# Nanobody design against a Streptomyces SseB N-terminal domain protein

The surface this nanobody covers is a mostly hydrophobic patch of strands and loops, bordered by a helix and a few charged side chains. It belongs to an SseB protein N-terminal domain-containing protein from Streptomyces, and the sequence shown may be just one domain. All structures and outcomes here are computed predictions, with no laboratory measurement behind them.

Target sequence: MRREFTALLGEFRRTAVLLPLSDDGLPLAGDFGGVRWLYTFSDEAALARFAAARGAADQEWAYERVLGARLLDAVAPALRVPCGMAVDVASPGDELLLPPISGVVPDAVAVDAGAYGEGNEQ

Starting nanobody: ELQLVESGGGLVQAGGSLTVSCAASGFTISRYAMGWSRQAPGKERELVAYIIIADFTGYEDTVKGRFTISRDNAKNTLYLQMNSLKPEDTAMYYCARGLEVLGSPAYWGQGTQVTVSG

Predicted starting complex, target first:
Amino acid sequence: MRREFTALLGEFRRTAVLLPLSDDGLPLAGDFGGVRWLYTFSDEAALARFAAARGAADQEWAYERVLGARLLDAVAPALRVPCGMAVDVASPGDELLLPPISGVVPDAVAVDAGAYGEGNEQ
Amino acid sequence: ELQLVESGGGLVQAGGSLTVSCAASGFTISRYAMGWSRQAPGKERELVAYIIIADFTGYEDTVKGRFTISRDNAKNTLYLQMNSLKPEDTAMYYCARGLEVLGSPAYWGQGTQVTVSG
């Protein structure tokens, strides 16, 4: 787990990914289990596969190209909710979910570290 | 080749506990996002719990604190421990590879019925 996870995280951090935006200009996201999952894509083909899976293949999607490290270190913390990355969703074999934990996002916004206090937690 | 076989369902009284299992073959569960979903009669299938890389887990609000997802990578088996069961938990429970709620195509098993009486 640590070897593959560290390698996948490192590769993501060094990659400029596409971050699609919703109509209100905010990052496109899905919410489940108290975590906001930002959708990110390695390239336009991956974004197109996602759009097709949602029935939106003929729509133009606004997106920004953002370094993965900036998403994890700056963008996610600014959203003020627990935030992970959903990478290449709807691209079979390439999907990756990077959770908002220590070692992935800054400790101040990691669900398993300082974001929830440290007193009597177990 | 790719198979997900659920088991362990049954009839249980309200307040009781039950563990359902999912034996996977044709792939290694530790490399994929895995989840449990459920479908009650006349309702849409809903994701109940997931487990992903680094054993990070997430739960639907109505089961949080009562249900625990886990996996045994040596047995290639996914589990859902259900405690404090309520009649509204009655459903067919499905093991899945992939998280449909996030827009990912999912592969489903045949399901195992959990019925909570009382």

Numbering is sequential along each chain and follows no antibody scheme. Residues belong to the binder unless marked as the target's.

At the start, CDR2 lays Tyr50, Ile52, Ile53 and Phe56 on the patch, while framework residues Leu47 and Glu60 meet target Phe32. In CDR1, Arg31 forms a salt bridge with target Glu4. CDR3 makes contact through Leu102, Ser104 and Pro105. Each round applies two swaps to the parent sequence, meaning the best design so far, so each outcome belongs to the pair.

## Round 1

Ile53 to Val in CDR2 and Pro105 to Trp in CDR3 send computed binding far down. The shorter valine keeps target Phe5 but trades target Leu96 for Pro99. Proline rested on target Ala90, whereas tryptophan finds no stable partner and may leave its large ring exposed. The parent sequence stays.

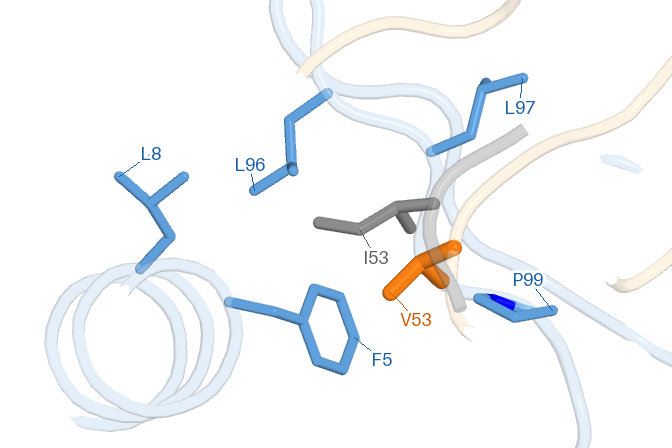
Ile53 to Val near target Phe5, Leu96 and Pro99, with the old side chain gray, the new one orange and target residues blue. The close-ups each come from a single predicted structure, whose polar contacts are dashed; the text goes by what most predictions agree on, which may be fewer bonds.

## Round 2

With Ile52 to Met and Ala54 to Trp, both in CDR2, the design is far inferior by the score. Met52 holds target Trp37 and Leu97 but loses target Pro99. Alanine hardly reached the surface, while Trp54 meets target Arg2, Phe5, Ile101 and Val104. The pose shifts and Phe56 leaves target Val111, suggesting that the added bulk fits at its neighbors' expense.

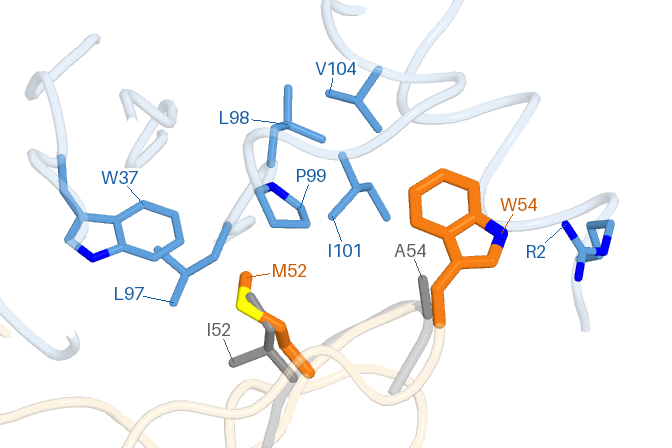
Ile52 to Met and Ala54 to Trp near target Trp37, Pro99 and Ile101.

## Round 3

Phe56 to Leu in CDR2 and Pro105 to Gln bring computed binding down sharply. In the parent sequence, Phe56 lies against target Val35, Pro99, Pro100, Ile101 and Val111, and Pro105 against target Ala90. The variant cannot be placed reliably, so its contacts are unknown. Leucine may be too small to replace the aromatic ring.

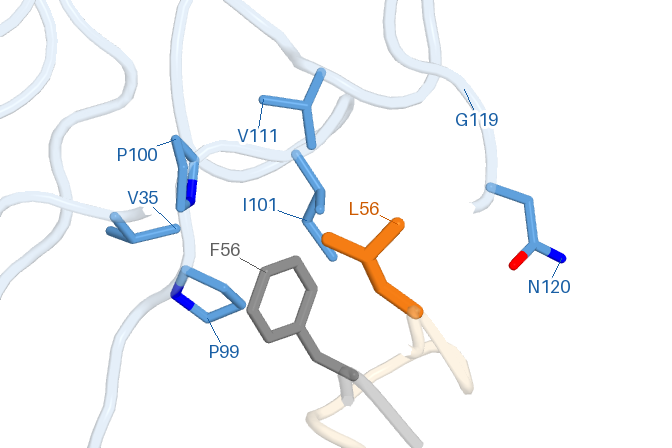
Phe56 to Leu among target Val35, Pro99, Pro100, Ile101 and Val111.

## Round 4

Ile52 to Phe with Ile53 to Met is inferior by the score. Phe52 keeps target Leu97 and picks up target Leu96, but gives up target Trp37 and Pro99. Met53 stays on target Phe5 and exchanges target Leu96 for Leu8. Phe56 also loses target Val35, and Glu60 loses target Phe32, so the loop probably sits less snugly.

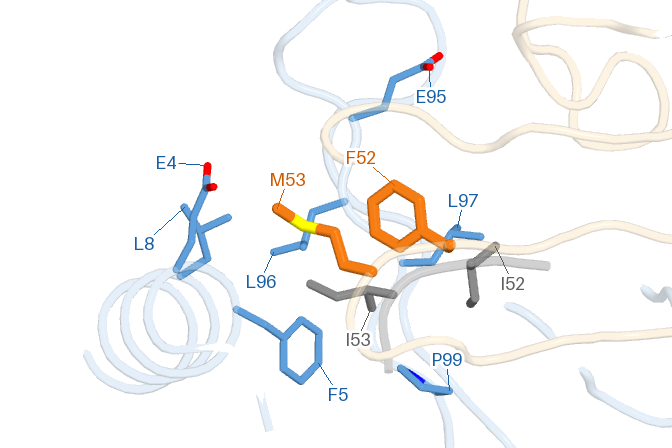
Ile52 to Phe and Ile53 to Met beside target Phe5, Leu8, Leu96 and Leu97.

## Round 5

Ile53 to Leu and Ala54 to Ile leave computed binding about level. Both new side chains touch target Phe5, and position 53 moves from target Leu96 to Met1. Target Trp37 passes from Ile52 to Phe56, which releases target Val35 and Val111. The hydrophobic gains and losses appear to cancel, and the parent sequence is kept.

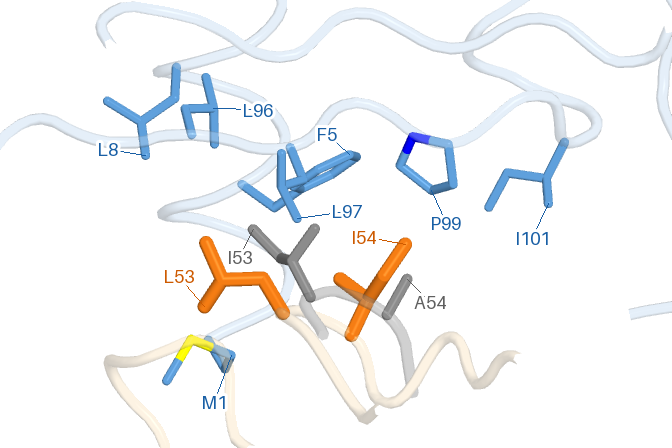
Ile53 to Leu and Ala54 to Ile near target Met1, Phe5 and Leu96.

## Round 6

After Phe56 to Glu and, in CDR3, Gly103 to Tyr, computed binding goes far down. No dependable binding arrangement emerges. Glutamate would put a charge into the nonpolar site that phenylalanine filled, and tyrosine adds a large ring where glycine only skimmed target Val89 and Ala90. Either could be responsible.

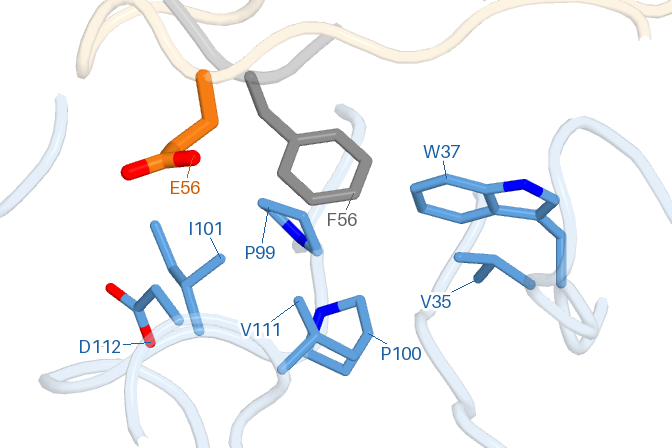
Phe56 to Glu with target Val35, Pro99, Ile101 and Val111.

## Round 7

Ile53 to Met plus Gly103 to Ile is markedly inferior by the score. Met53 retains target Phe5 but not target Leu96. Ile103 reaches target Phe50, Arg54 and Val89, yet Ser104 loses its hydrogen bond to target Glu95 and Pro105 comes off target Ala90. A branched side chain in place of glycine may distort this stretch of CDR3.

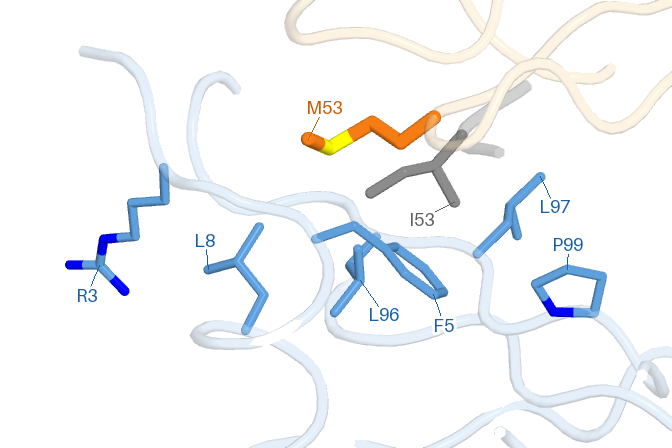
Ile53 to Met beside target Phe5, Leu8 and Leu96.

## Round 8

Ala54 to Gly and Leu102 to Pro, the latter in CDR3, drive computed binding steeply down. Ala54 made little contact, but Leu102 lay on target Gly30, Trp37 and Leu97, with a backbone hydrogen bond to target Tyr39. The variant has no trustworthy placement. Proline may disrupt that hold in the loop's present arrangement, and glycine may loosen CDR2.

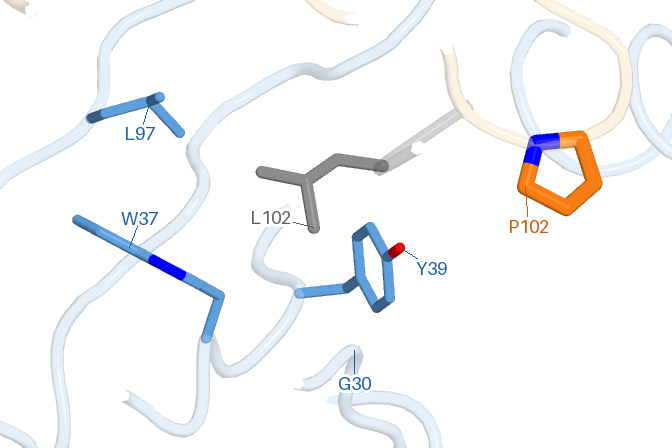
Leu102 to Pro, laid onto the earlier design's pose, with target Gly30, Trp37, Tyr39 and Leu97.

## Round 9

Tyr50 to Asp in CDR2, paired with Leu102 to Trp, is inferior by the score. Aspartate still touches target Phe32 but lacks the ring that met target Trp37, and Glu60 slips off target Phe32. Trp102 contacts target Trp37, Tyr39 and Val89, giving up target Gly30, Leu97 and the backbone hydrogen bond. Its new packing apparently cannot repay these losses.

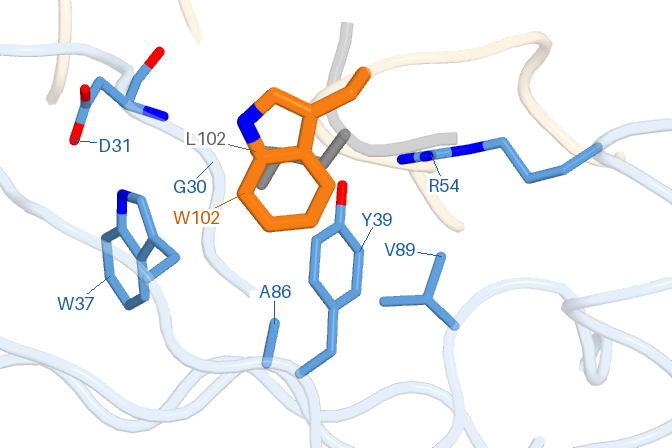
Leu102 to Trp among target Gly30, Trp37, Tyr39 and Val89.

## Round 10

With Ile53 to Met and Ala54 to Pro, computed binding goes up. Met53 keeps target Phe5 and trades target Leu96 for Met1, which Ser30 now touches too. Pro54 settles against target Phe5 and Ile101, where alanine offered almost nothing. Its compact ring plausibly fills a hydrophobic gap and steadies the loop. Both swaps enter the parent sequence.

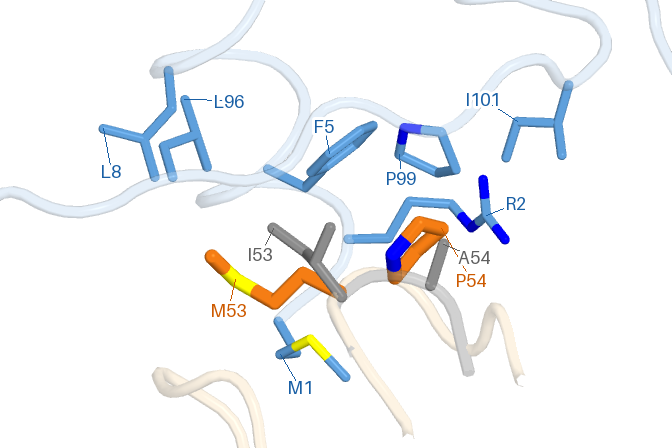
Ile53 to Met and Ala54 to Pro near target Met1, Phe5 and Ile101.

## Round 11

Pro54 to Trp and Leu102 to Ala give a design that is inferior by the score. Trp54 keeps proline's partners and adds target Leu98, Pro99 and Val104. Ala102 merely grazes target Arg54, without leucine's strand packing or its backbone bond to target Tyr39. Ser30 and Met53 also leave target Met1. The losses seem to outweigh whatever tryptophan supplies.

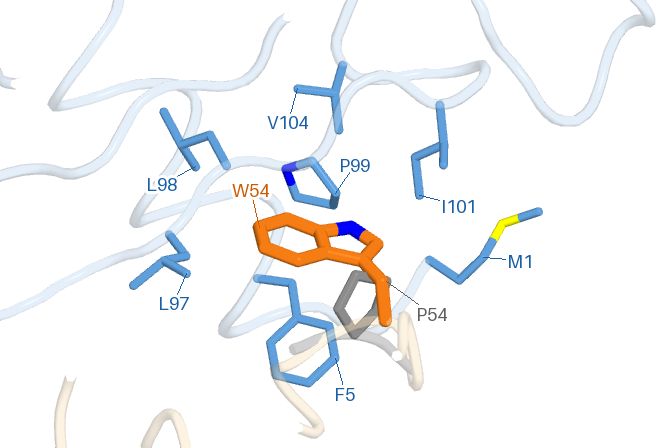
Pro54 to Trp with target Phe5, Leu98, Pro99, Ile101 and Val104.

## Round 12

Met53 to Ile and Gly103 to Ile take computed binding far down. Met53 lay on target Met1 and Phe5, and Gly103 brushed target Tyr39, Val89 and Ala90. The variant's position is too uncertain to assign contacts. Ile53 was tolerated in the starting design and Ile103 also featured in round 7, so suspicion falls on replacing the glycine.

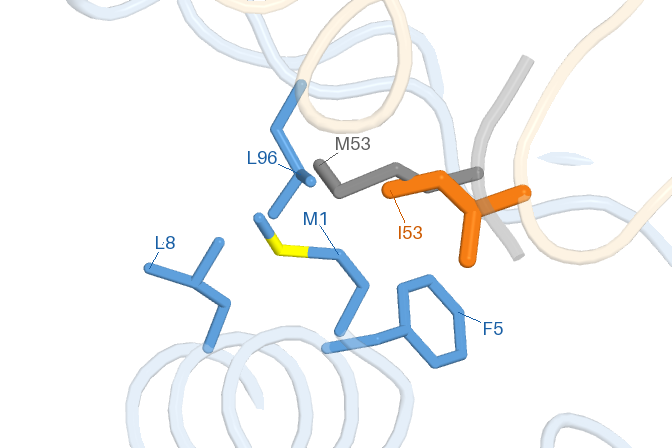
Met53 to Ile beside target Met1, Phe5, Leu8 and Leu96.

## Round 13

Arg31 to Ser in CDR1 with Pro54 to Ala is inferior by the score. Serine cannot form arginine's salt bridge to target Glu4 and only skims target Arg2. Alanine gives up proline's packing on target Phe5 and scarcely reaches target Ile101, while Met53 loses target Met1. Both swaps probably loosen the hold around the target's first helix.

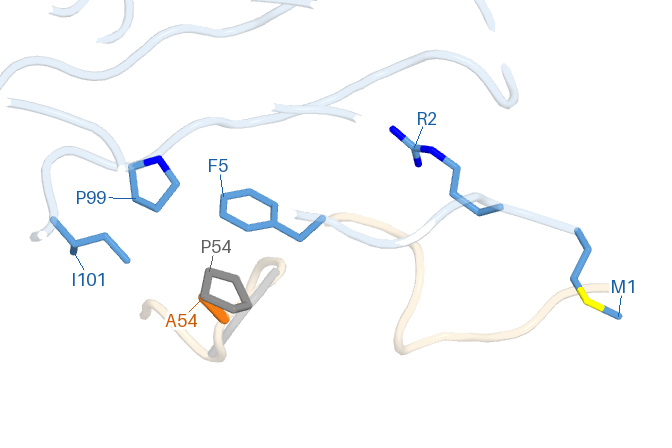
Pro54 to Ala near target Met1, Phe5 and Ile101.

## Round 14

Glu100 to Asp and Ala106 to Ser, both in CDR3, make a design that is superior by the score. Neither old residue had a lasting contact. Asp100 now forms a salt bridge with target Arg54 and a hydrogen bond to target Tyr39, while resting against that tyrosine and target Val89. Ser106 hydrogen bonds to target Glu95. These short polar side chains seem well spaced for the patch's polar rim, and both are carried forward.

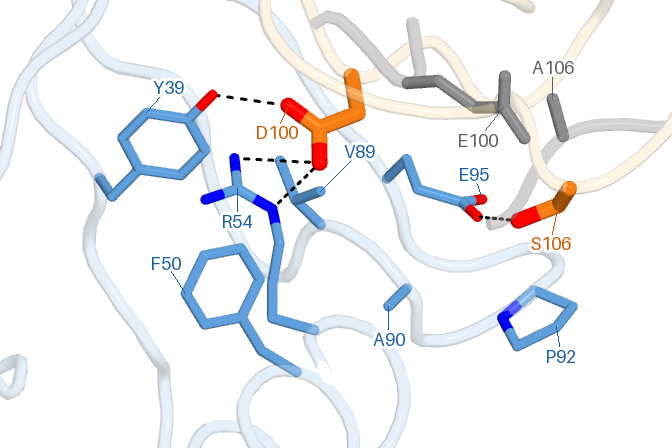
Glu100 to Asp and Ala106 to Ser, with the old binder laid onto the new pose, near target Tyr39, Arg54 and Glu95.

## Round 15

Following Ile52 to Leu and Leu102 to Pro, computed binding goes down. Leu52 keeps target Trp37, Leu97 and Pro99. In this parent sequence Leu102 packs only against target Gly30, as does the proline, and Val101 gains a backbone hydrogen bond to target Tyr39. The contacts do not explain the decline.

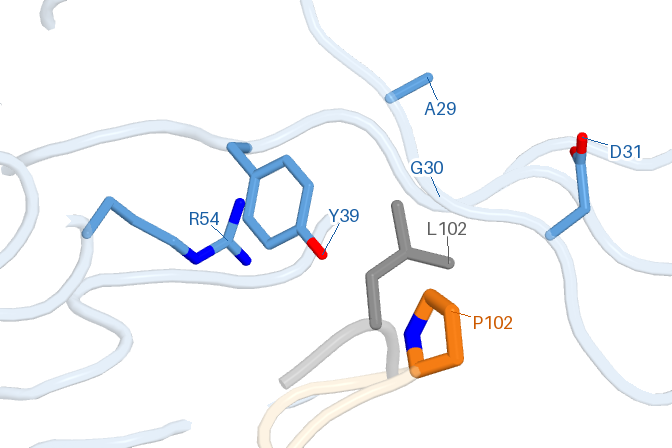
Leu102 to Pro beside target Gly30, Tyr39 and Arg54.

## Round 16

Pro54 to Met and, in CDR3, Leu99 to Ile move computed binding up. Met54 keeps target Phe5 and Ile101 and extends to target Arg2. Met53 gains target Leu8, though Ile52 loses target Trp37. Position 99 remains in faint contact with target Val89 and Leu97. The flexible methionine looks the likelier contributor, but neither swap is tested alone. Both join the parent sequence.

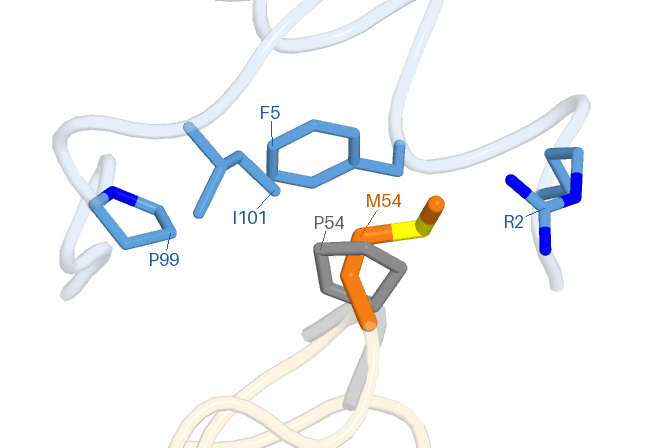
Pro54 to Met with target Arg2, Phe5, Pro99 and Ile101.

## Round 17

Tyr59 to His in CDR2 and Gly98 to Leu in CDR3 prove far inferior by the score. Position 59 grazes target Phe32 and Gly33 either way, and Leu98 loses glycine's faint touch on target Glu95. Elsewhere, despite some new strand packing, Tyr32 leaves target Gly93, Met54 leaves target Ile101 and Val101 leaves target Gly30. The effect looks indirect, perhaps through the shape of CDR3.

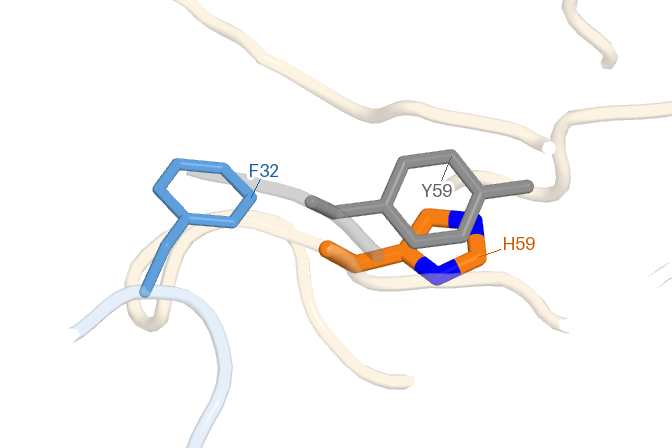
Tyr59 to His beside target Phe32.

## Round 18

With Phe56 to Thr and the CDR3 swap Val101 to Leu, computed binding goes down heavily. Of phenylalanine's broad site, the small, polar threonine retains only target Pro99. Leu101 keeps target Gly30, Phe32 and Trp37, and replaces packing on target Tyr39 with a backbone hydrogen bond. Tyr50 loses its hydrogen bond to target Trp37. The missing ring is the likelier cause, consistent with rounds 3 and 6.

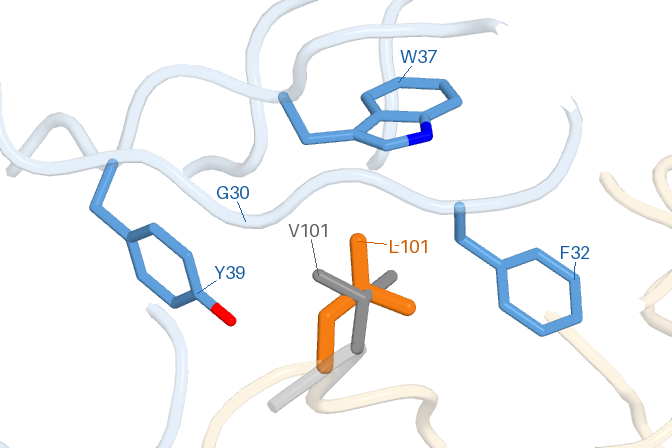
Val101 to Leu among target Gly30, Phe32, Trp37 and Tyr39.

## Round 19

Met54 to Trp with Ser106 to Lys is far inferior by the score. Trp54 keeps target Phe5 and Ile101 and trades target Arg2 for Pro99 and Val104. Lys106 loses serine's hydrogen bond to target Glu95 and only brushes target Pro92. Despite its complementary charge, lysine may be too long to meet that glutamate. Neither swap is kept.

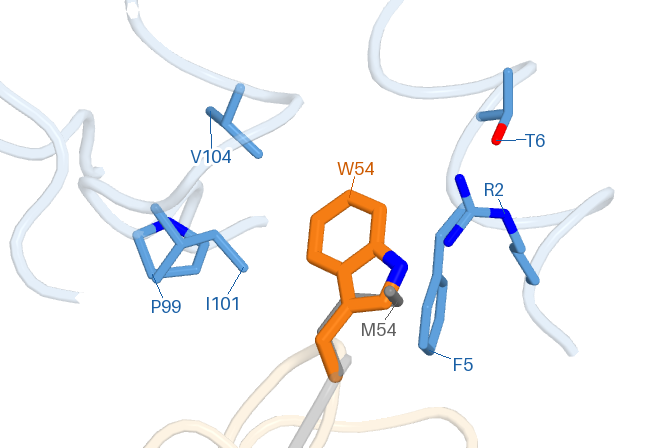
Met54 to Trp near target Arg2, Phe5, Pro99, Ile101 and Val104.

## The resulting design

The best design overall comes from round 16 and is far superior to the start by the score, with a confidently predicted interface. Relative to the start, it carries Ile53 to Met, Ala54 to Met, Leu99 to Ile, Glu100 to Asp and Ala106 to Ser.

Final sequence: ELQLVESGGGLVQAGGSLTVSCAASGFTISRYAMGWSRQAPGKERELVAYIIMMDFTGYEDTVKGRFTISRDNAKNTLYLQMNSLKPEDTAMYYCARGIDVLGSPSYWGQGTQVTVSG

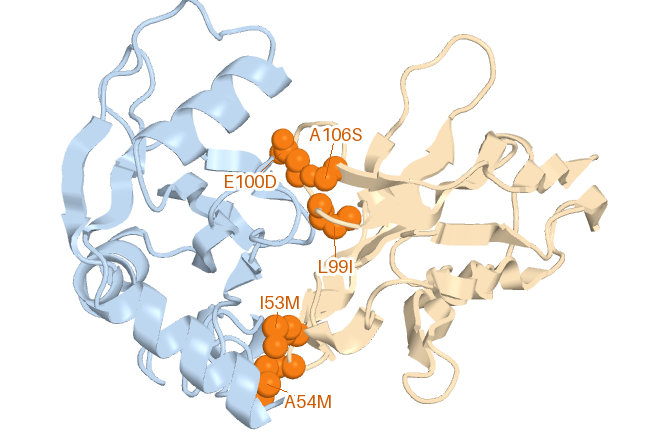
The whole final complex, with the target pale blue, the binder pale orange and side chains that differ from the start as orange spheres.

## What this target wants from a binder

The predictions favor a hydrophobic center shared between CDR2 and CDR3. Aromatic Phe56 covers the site around target Pro99, Ile101 and Val111, Tyr50 meets target Phe32 and Trp37, and Ile52 sits on target Leu97 and Pro99. Flexible, medium-sized nonpolar side chains at 53 and 54, here both methionine, suit the area around target Phe5. Val101 and Leu102 cover the strands near target Gly30 and Tyr39.

Around that center, the predictions favor polar partners of matching length: Arg31 for target Glu4, Asp100 for target Arg54 and Tyr39, and Ser106 for target Glu95.

Because the swaps come in pairs, the cautions are inferences. Computed binding falls in every design that replaces Phe56, Ile52 or Leu102, puts bulk at Gly98 or Gly103, or introduces tryptophan at 54. Extra contacts from a large side chain are not enough on their own, and the predictions favor modest additions that leave the main hydrophobic and polar anchors in place.